Antibody Fv variants against a Streptomyces DUF7683 protein

The target is a DUF7683 domain-containing protein from Streptomyces, possibly a single domain of it, with the sequence: MKYVVVSYDKVSEAVEEETDVSSVGAERLAELIGVPVERLVDAYPLEERHRAALSAWAGLTFAADVYDYFLEVEAD

The site spans helix, strand and loop, and mixes many acidic side chains with a few basic and aromatic ones. The binder is an antibody Fv, numbered sequentially along each chain, with the starting sequences: VH: EVQLVQSGAEVKKPGESLKISCKGSGYTFTDNAIGWVRQMPGKGLEWMGMIFVSDLNTYYSEKFKVQVTISADKSISTAYLQWSSLKASDTAMYYCARINFYDYPQTDYWGQGTLVTVSS VL: DIVMTQTPLSLSVTPGQPASISCRSSQSLERPGGGHSLHWYLQKPGQSPQLLIYELSKRASGVPDRFSGSGSGTDFTLKISRVEAEDVGVYYCMQLDRFHATFGQGTKVEIK

The predicted pose of the binder on its target:
């Protein structure tokens, strides 16, 4: 499984960008979201606390005034 | 125990404004979203829109986009649905529902409903 | 918008007999990773809707095991193995995307 951060334009709701964050690790991502790793299979809205952690861990930049962000799973 | 308690029934005239409320308790209000659902008399359920409570972002179904405003006050664990100018066609039952994105996205708890009657 | 279409819209059932409700979506509801964004609600007469089945086949807390959900892709089914008097009401399927949800038209279940 591949874990990605997906940005959605707040107005158009179109996907703007996808960033692979699989290198963070499934267990760390699951702990961040607050679910068991075996249940990390949905699309999860990323709140400020989640975005702050991902910025620190993976160097992502968030423009939360323009985009909404989700952690999503992609099949590999 | 998770509860969503809505404000009481309203009787209004066309052109009046209205704000109805949905107060959540028994959970961390900011960790979930709140959706609003309309049910016209004798009809089915219609999704109106939702608010992500933590950052107050709102999303509307296209049908309701310019007709209502969804908002929330985090300090009192309350979401709102409001009209600036009611129409007779707004006569309906309105439900709020909690959206839990962190346990398979669904609406797991519902308010008791607020009946809004708009008549001249 | 994803359109959800239920059949039948009305169902009259003898107590103790099975009932089956079909729901079809205009697009696949399968997520990456294999889950389905498909839920079922029951609205009993005079009450708020209540969650019955979520994520295709998972029963909500307190829901008897005579209720089961199944399906895949765009075709979904709610089954009641033995209908009881307390099961009367209107059943709705619903999908919830990230930002939007849609309901089916509802299926009214009555006892005859």
């Amino acid at each position: 499984m591949k874990y990605v951060v997906v940005s959605y334009d707040k107005v158009s709701e179109a996907v703007e960008e996808e960033t692979d964050v699989s290198s963070v690790g499934a267990e760390r991502l699951a702990e961040l979201i607050g679910v068991p790793v075996e249940r990390l299979v949905d699309a999860y809205p990323l709140e400020e606390r989640h975005r702050a952690a991902l910025s620190a861990w993976a160097g992502l930049t968030f423009a939360a005034d323009v985009y909404d962000y989700f952690l999503e799973v992609e099949a590999d | 125990e998770v509860q969503l308690v809505q404000s009481g029934a309203e009787v209004k005239k066309p052109g009046e404004s209205l704000k109805i409320s949905c107060k959540g308790s028994g959970y961390t209000f900011t960790d979930n979203a709140i959706g609003w659902v309309r049910q016209m008399p004798g009809k089915g359920l219609e999704w109106m829109g939702m608010i992500f409570v933590s950052d107050l972002n709102t999303y509307y179904s296209e049908k309701f986009k310019v007709q209502v405003t969804i908002s929330a006050d985090k300090s009192i664990s309350t979401a709102y649905l409001q009209w600036s100018s009611l129409k007779a066609s707004d006569t309906a039952m309105y439900y709020c529902a909690r959206i839990n994105f962190y346990d398979y996205p669904q609406t797991d708890y519902w308010g008791q409903g607020t009946l809004v009657t708009v008549s001249s | 918008d994803i359109v959800m279409t239920q059949t039948p819209l009305s169902l009259s059932v003898t107590p103790g007999q099975p009932a089956s409700i079909s729901c079809r979506s205009s697009q696949s509801l399968e997520r990456p990773g294999g889950g389905h964004s498909l839920h079922w609600y029951l609205q009993k007469p005079g009450q708020s809707p209540q969650l019955l089945i979520y994520e295709l086949s998972k029963r909500a807390s307190g829901v008897p095991d005579r209720f089961s959900g199944s399906g895949s892709g765009t075709d979904f089914t709610l089954k009641i193995s033995r209908v009881e008097a307390e099961d009367v009401g209107v059943y709705y399927c619903m999908q919830l995307d990230r930002f939007h949800a849609t309901f089916g038209q509802g299926t009214k279940v009555e006892i005859k």

Structures and outcomes are computed rather than measured, each effect coming from a comparison of predicted interfaces. Every candidate is made from, and judged against, the best design so far, called the reference.

The first candidate changes D to E at heavy-chain position 55, in CDR-H2, where the aspartate lies near the like charge of target D68. In the prediction, this seems to help binding greatly, and the candidate becomes the reference. The glutamate forms a salt bridge with target R51 and a hydrogen bond to the backbone of target E48. Its longer reach probably outweighs both the nearby charge of E48 and the loss of other heavy-chain contacts with target K10, E13 and R49.

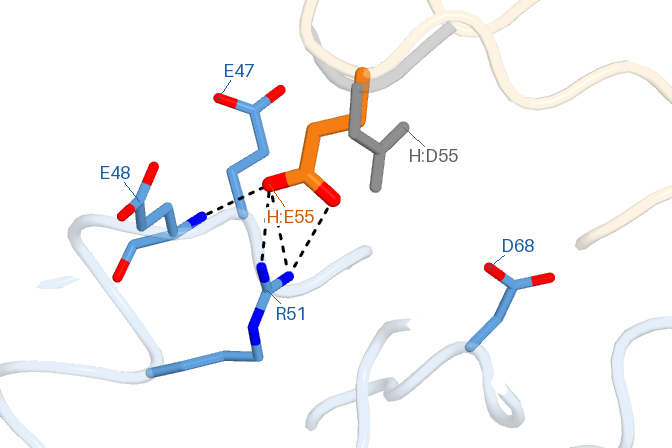
D (gray) to E (orange) at heavy-chain position 55, with target E48, R51 and D68 in blue. Dashes in these pictures mark polar contacts in a single prediction; the description keeps to bonds found in a majority of the models.

In the same loop, F to R at heavy-chain position 52 replaces a ring resting against target P45. The mutation is of interest because it greatly improves predicted binding, and it is carried forward. The arginine keeps that contact and adds salt bridges to target E47 and D68, suggesting that a positive charge suits this acidic patch. Heavy-chain D31 also regains its salt bridge with target R49.

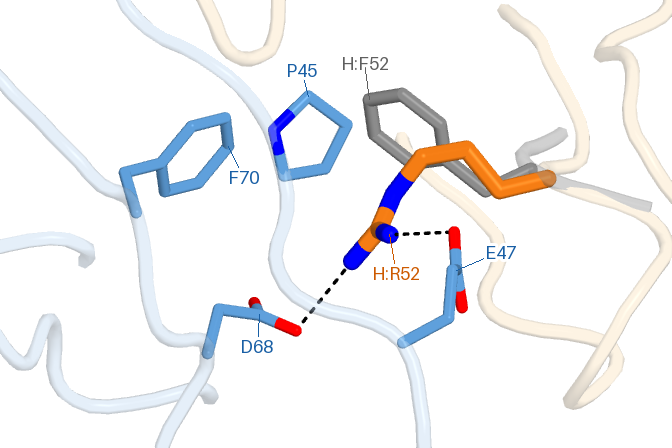
F to R at heavy-chain position 52, with target P45, E47 and D68.

The next mutation, E to Y at heavy-chain position 55, replaces the glutamate that engages target R51 and the E48 backbone. For this variant, predicted binding probably deteriorates sharply, and the reference stands. The variant cannot be placed reliably on the target, so loss of the salt bridge is only a plausible explanation.

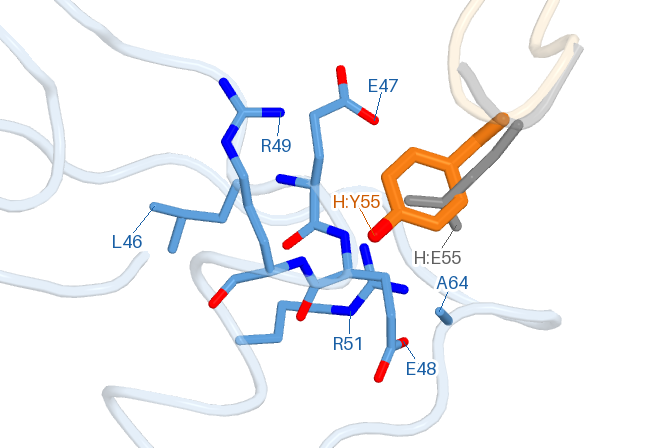
E to Y at heavy-chain position 55, laid onto the reference pose, with target E47, E48 and R51.

Another candidate combines Y to Q at heavy-chain position 104, P to Q at heavy-chain position 105 and R to F at light-chain position 98. In CDR-H3, the tyrosine lies against target R39 and the proline grazes target D42. The CDR-L3 arginine contacts target Y8, A43 and F70, hydrogen-bonds to Y8 and pairs with E72. Once these mutations are made, the modelled interaction is severely undermined, and none is kept. The glutamines make little or no contact, while the phenylalanine meets target A43, Y44, P45 and F70 without the arginine's polar bonds. Any of the three may contribute.

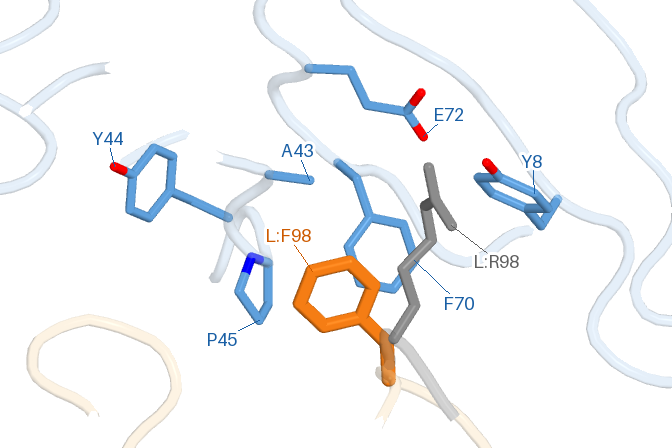
R to F at light-chain position 98, with target Y8, A43, F70 and E72.

The following candidate changes D to A at heavy-chain position 108, S to N at light-chain position 37 and K to N at light-chain position 58. The first two, in CDR-H3 and CDR-L1, have no lasting target contact, while the CDR-L2 lysine sits near the like charge of target R39. What the set does is boost predicted binding, and all three enter the reference. None of the new residues touches the target consistently, but heavy-chain Y104 trades its contact with target R39 for a hydrogen bond to target D42. Relief of repulsion may help, although no single mutation can be credited.

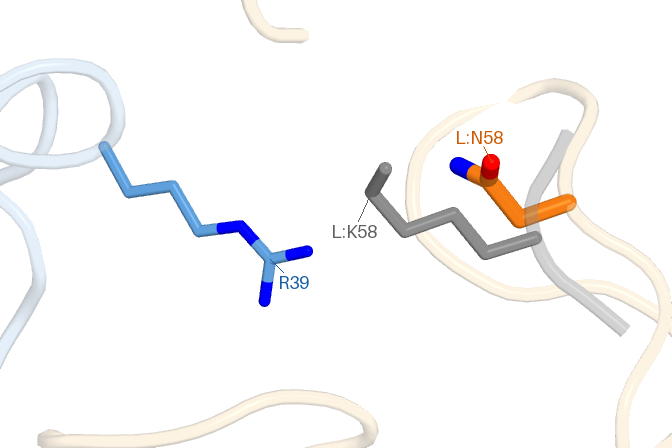
K to N at light-chain position 58, with target R39.

Within CDR-H3, F to M at heavy-chain position 101 is combined with Y to M at position 102 and Y to A at position 104. Heavy-chain F101 touches target P45, and heavy-chain Y104 bonds to target D42. Heavy-chain Y102 lies against target Y44, P45 and H50 and hydrogen-bonds to the P45 backbone. Applied together, the mutations yield a much looser predicted binder and are set aside. The methionines touch only target P45, and the alanine has no steady partner. The lost ring packing and hydrogen bonds probably matter, in unknown proportions.

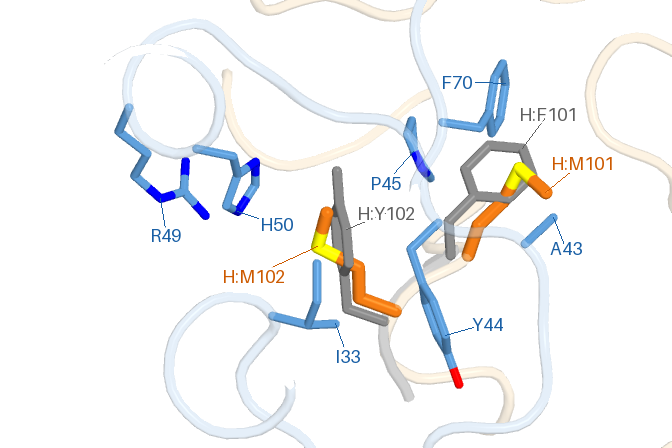
F to M and Y to M at heavy-chain positions 101 and 102, with target Y44, P45 and H50.

In CDR-L1, R to K at light-chain position 31 alters a residue that rests on target D42 and forms a salt bridge with it. This seems not to matter for predicted binding, and the arginine stays. Lysine makes both interactions, so either positive side chain appears to serve, even though light-chain P32 loses contact with target E74.

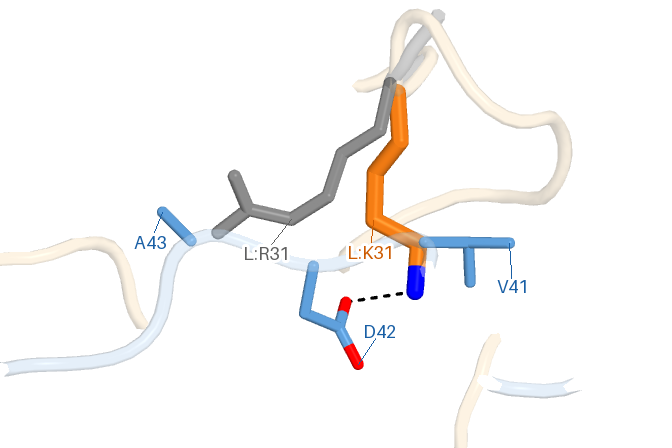
R to K at light-chain position 31, with target V41, D42 and A43.

Y to K at heavy-chain position 102 exchanges the ring that meets target Y44, P45 and H50. The mutation merits attention because it impairs predicted binding, and it is not retained. The lysine instead touches target I33 and approaches the positive target R49, while heavy-chain R52 loses its bridge to target E47. Lost packing and added repulsion are likely causes.

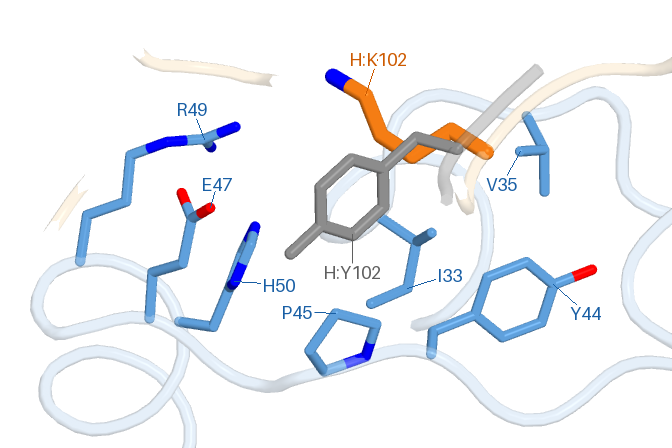
Y to K at heavy-chain position 102, with target I33, Y44, P45, R49 and H50.

R to F at heavy-chain position 52 puts the starting residue in place of the arginine that bridges target E47 and D68. For this variant, binding is expected to deteriorate, so the reference is unchanged. The ring still meets target P45 and heavy-chain N57 recovers a hydrogen bond to target D68, but these apparently cannot replace the salt bridges.

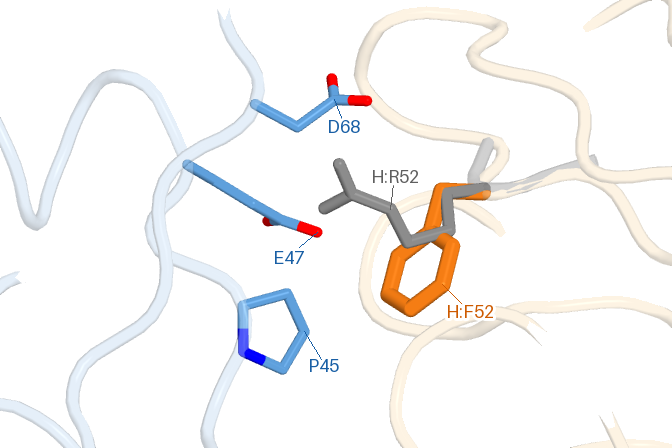
R to F at heavy-chain position 52, with target P45, E47 and D68.

E to Y at heavy-chain position 55 is now tested in the current reference, where the glutamate engages target R51 and the E48 backbone, close to the charges of E47 and E48. Once it is made, the predicted interaction is greatly weakened, and the glutamate is kept. The tyrosine lies against target R51 and hydrogen-bonds to it, suggesting that a neutral contact is a poor substitute for the charge pair and backbone bond.

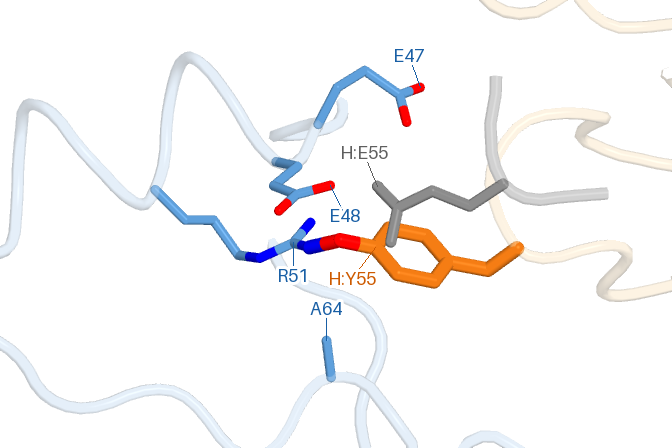
E to Y at heavy-chain position 55, with target E47, E48 and R51.

R to L at heavy-chain position 52 again varies the residue contacting target P45, E47 and D68. In this binder, it yields much looser predicted binding and is dropped. Like phenylalanine, leucine touches P45 but pairs with neither acid, which again points to charge. The contacts do not clearly explain why its penalty is larger.

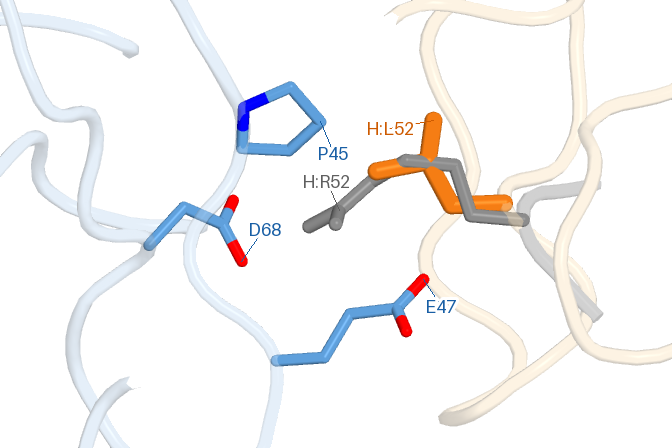
R to L at heavy-chain position 52, with target P45, E47 and D68.

In CDR-H1, D to E at heavy-chain position 31 lengthens an acid that forms a salt bridge with target R49. The change seems to make no difference to computed binding and is not adopted. The glutamate only brushes R49, so this bridge probably contributes little.

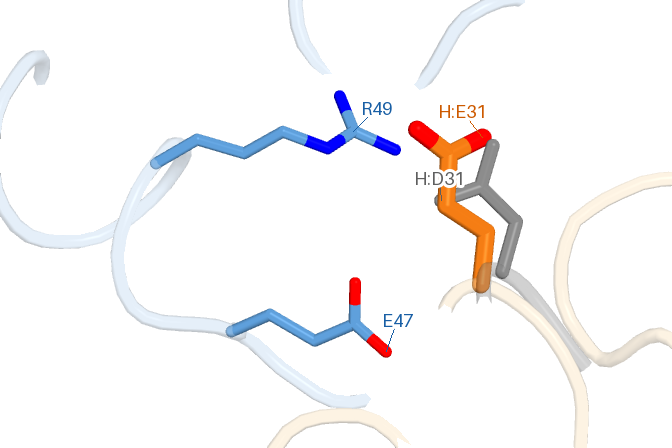
D to E at heavy-chain position 31, with target E47 and R49.

R to Y at light-chain position 98 replaces the arginine that lies on target Y8, A43 and F70 and bonds to Y8 and E72. This candidate is notable because it strongly impairs predicted binding, and the reference remains. The tyrosine packs against the same residues and hydrogen-bonds to E72, but the salt bridge and the bond to Y8 are gone. Packing alone therefore appears insufficient.

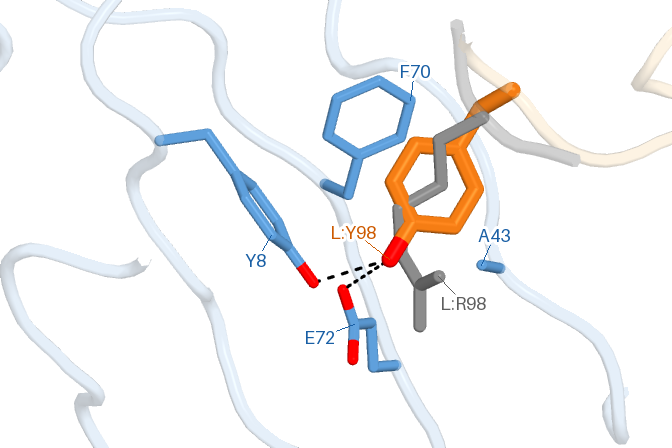
R to Y at light-chain position 98, with target Y8, A43, F70 and E72.

D to Y at heavy-chain position 31 substitutes a ring for the acid paired with target R49. For this variant, modelled binding probably persists unchanged, and the aspartate stays. The tyrosine leans on R49 without a charge pair, again implying a tolerant position. Heavy-chain R52 also loses its bridge to target E47, so that bridge alone may be dispensable.

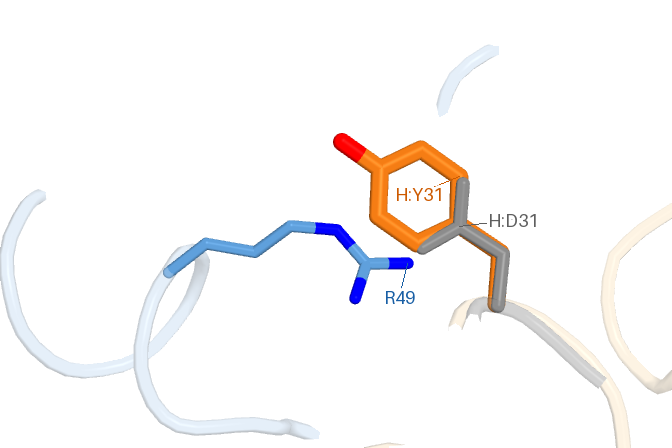
D to Y at heavy-chain position 31, with target R49.

In CDR-L3, D to K at light-chain position 97 reverses the charge of a residue with no persistent target contact. Once it is made, the predicted interaction is weakened, and the mutation is discarded. The lysine has no steady partner either, although light-chain F99 loses contact with target E13. Direct contacts do not explain the result, which may reflect an effect on the loop.

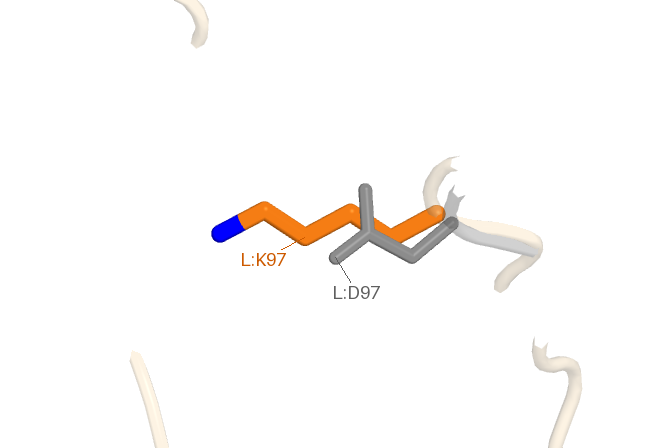
D to K at light-chain position 97, with no target residue near enough to draw.

The best design overall carries heavy-chain R52, E55 and A108 with light-chain N37 and N58. It has a confidently modelled interface and is predicted to bind far better than the start. Its sequences are: VH: EVQLVQSGAEVKKPGESLKISCKGSGYTFTDNAIGWVRQMPGKGLEWMGMIRVSELNTYYSEKFKVQVTISADKSISTAYLQWSSLKASDTAMYYCARINFYDYPQTAYWGQGTLVTVSS VL: DIVMTQTPLSLSVTPGQPASISCRSSQSLERPGGGHNLHWYLQKPGQSPQLLIYELSNRASGVPDRFSGSGSGTDFTLKISRVEAEDVGVYYCMQLDRFHATFGQGTKVEIK

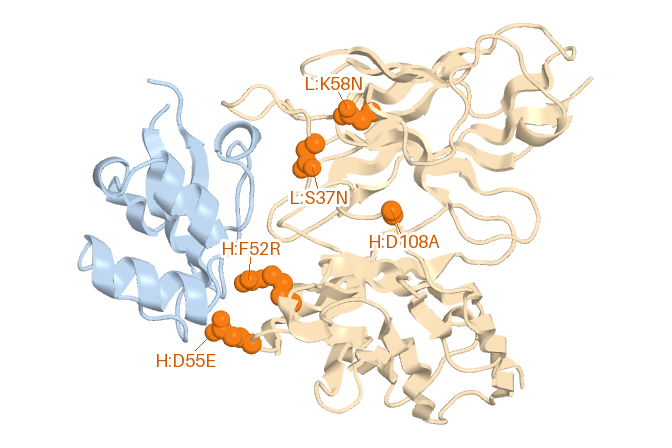
The final complex, with the target pale blue, the binder pale orange and side chains that differ from the start as orange spheres.

The predictions favor well-placed charge pairs around aromatic packing. Heavy-chain position 52 does best with arginine, facing target E47 and D68, and heavy-chain position 55 with glutamate, long enough to reach target R51. Light-chain position 98 favors arginine against target Y8 and E72, and heavy-chain position 102 favors tyrosine against target Y44, P45 and H50. Light-chain position 31 accepts arginine or lysine opposite target D42, while heavy-chain position 31 tolerates either acid or tyrosine.

The predictions disfavor hydrophobic or aromatic replacements at heavy-chain positions 52 and 55 and light-chain position 98, even where packing survives. They also disfavor the shorter aspartate at heavy-chain position 55, and lysine at heavy-chain position 102 or light-chain position 97.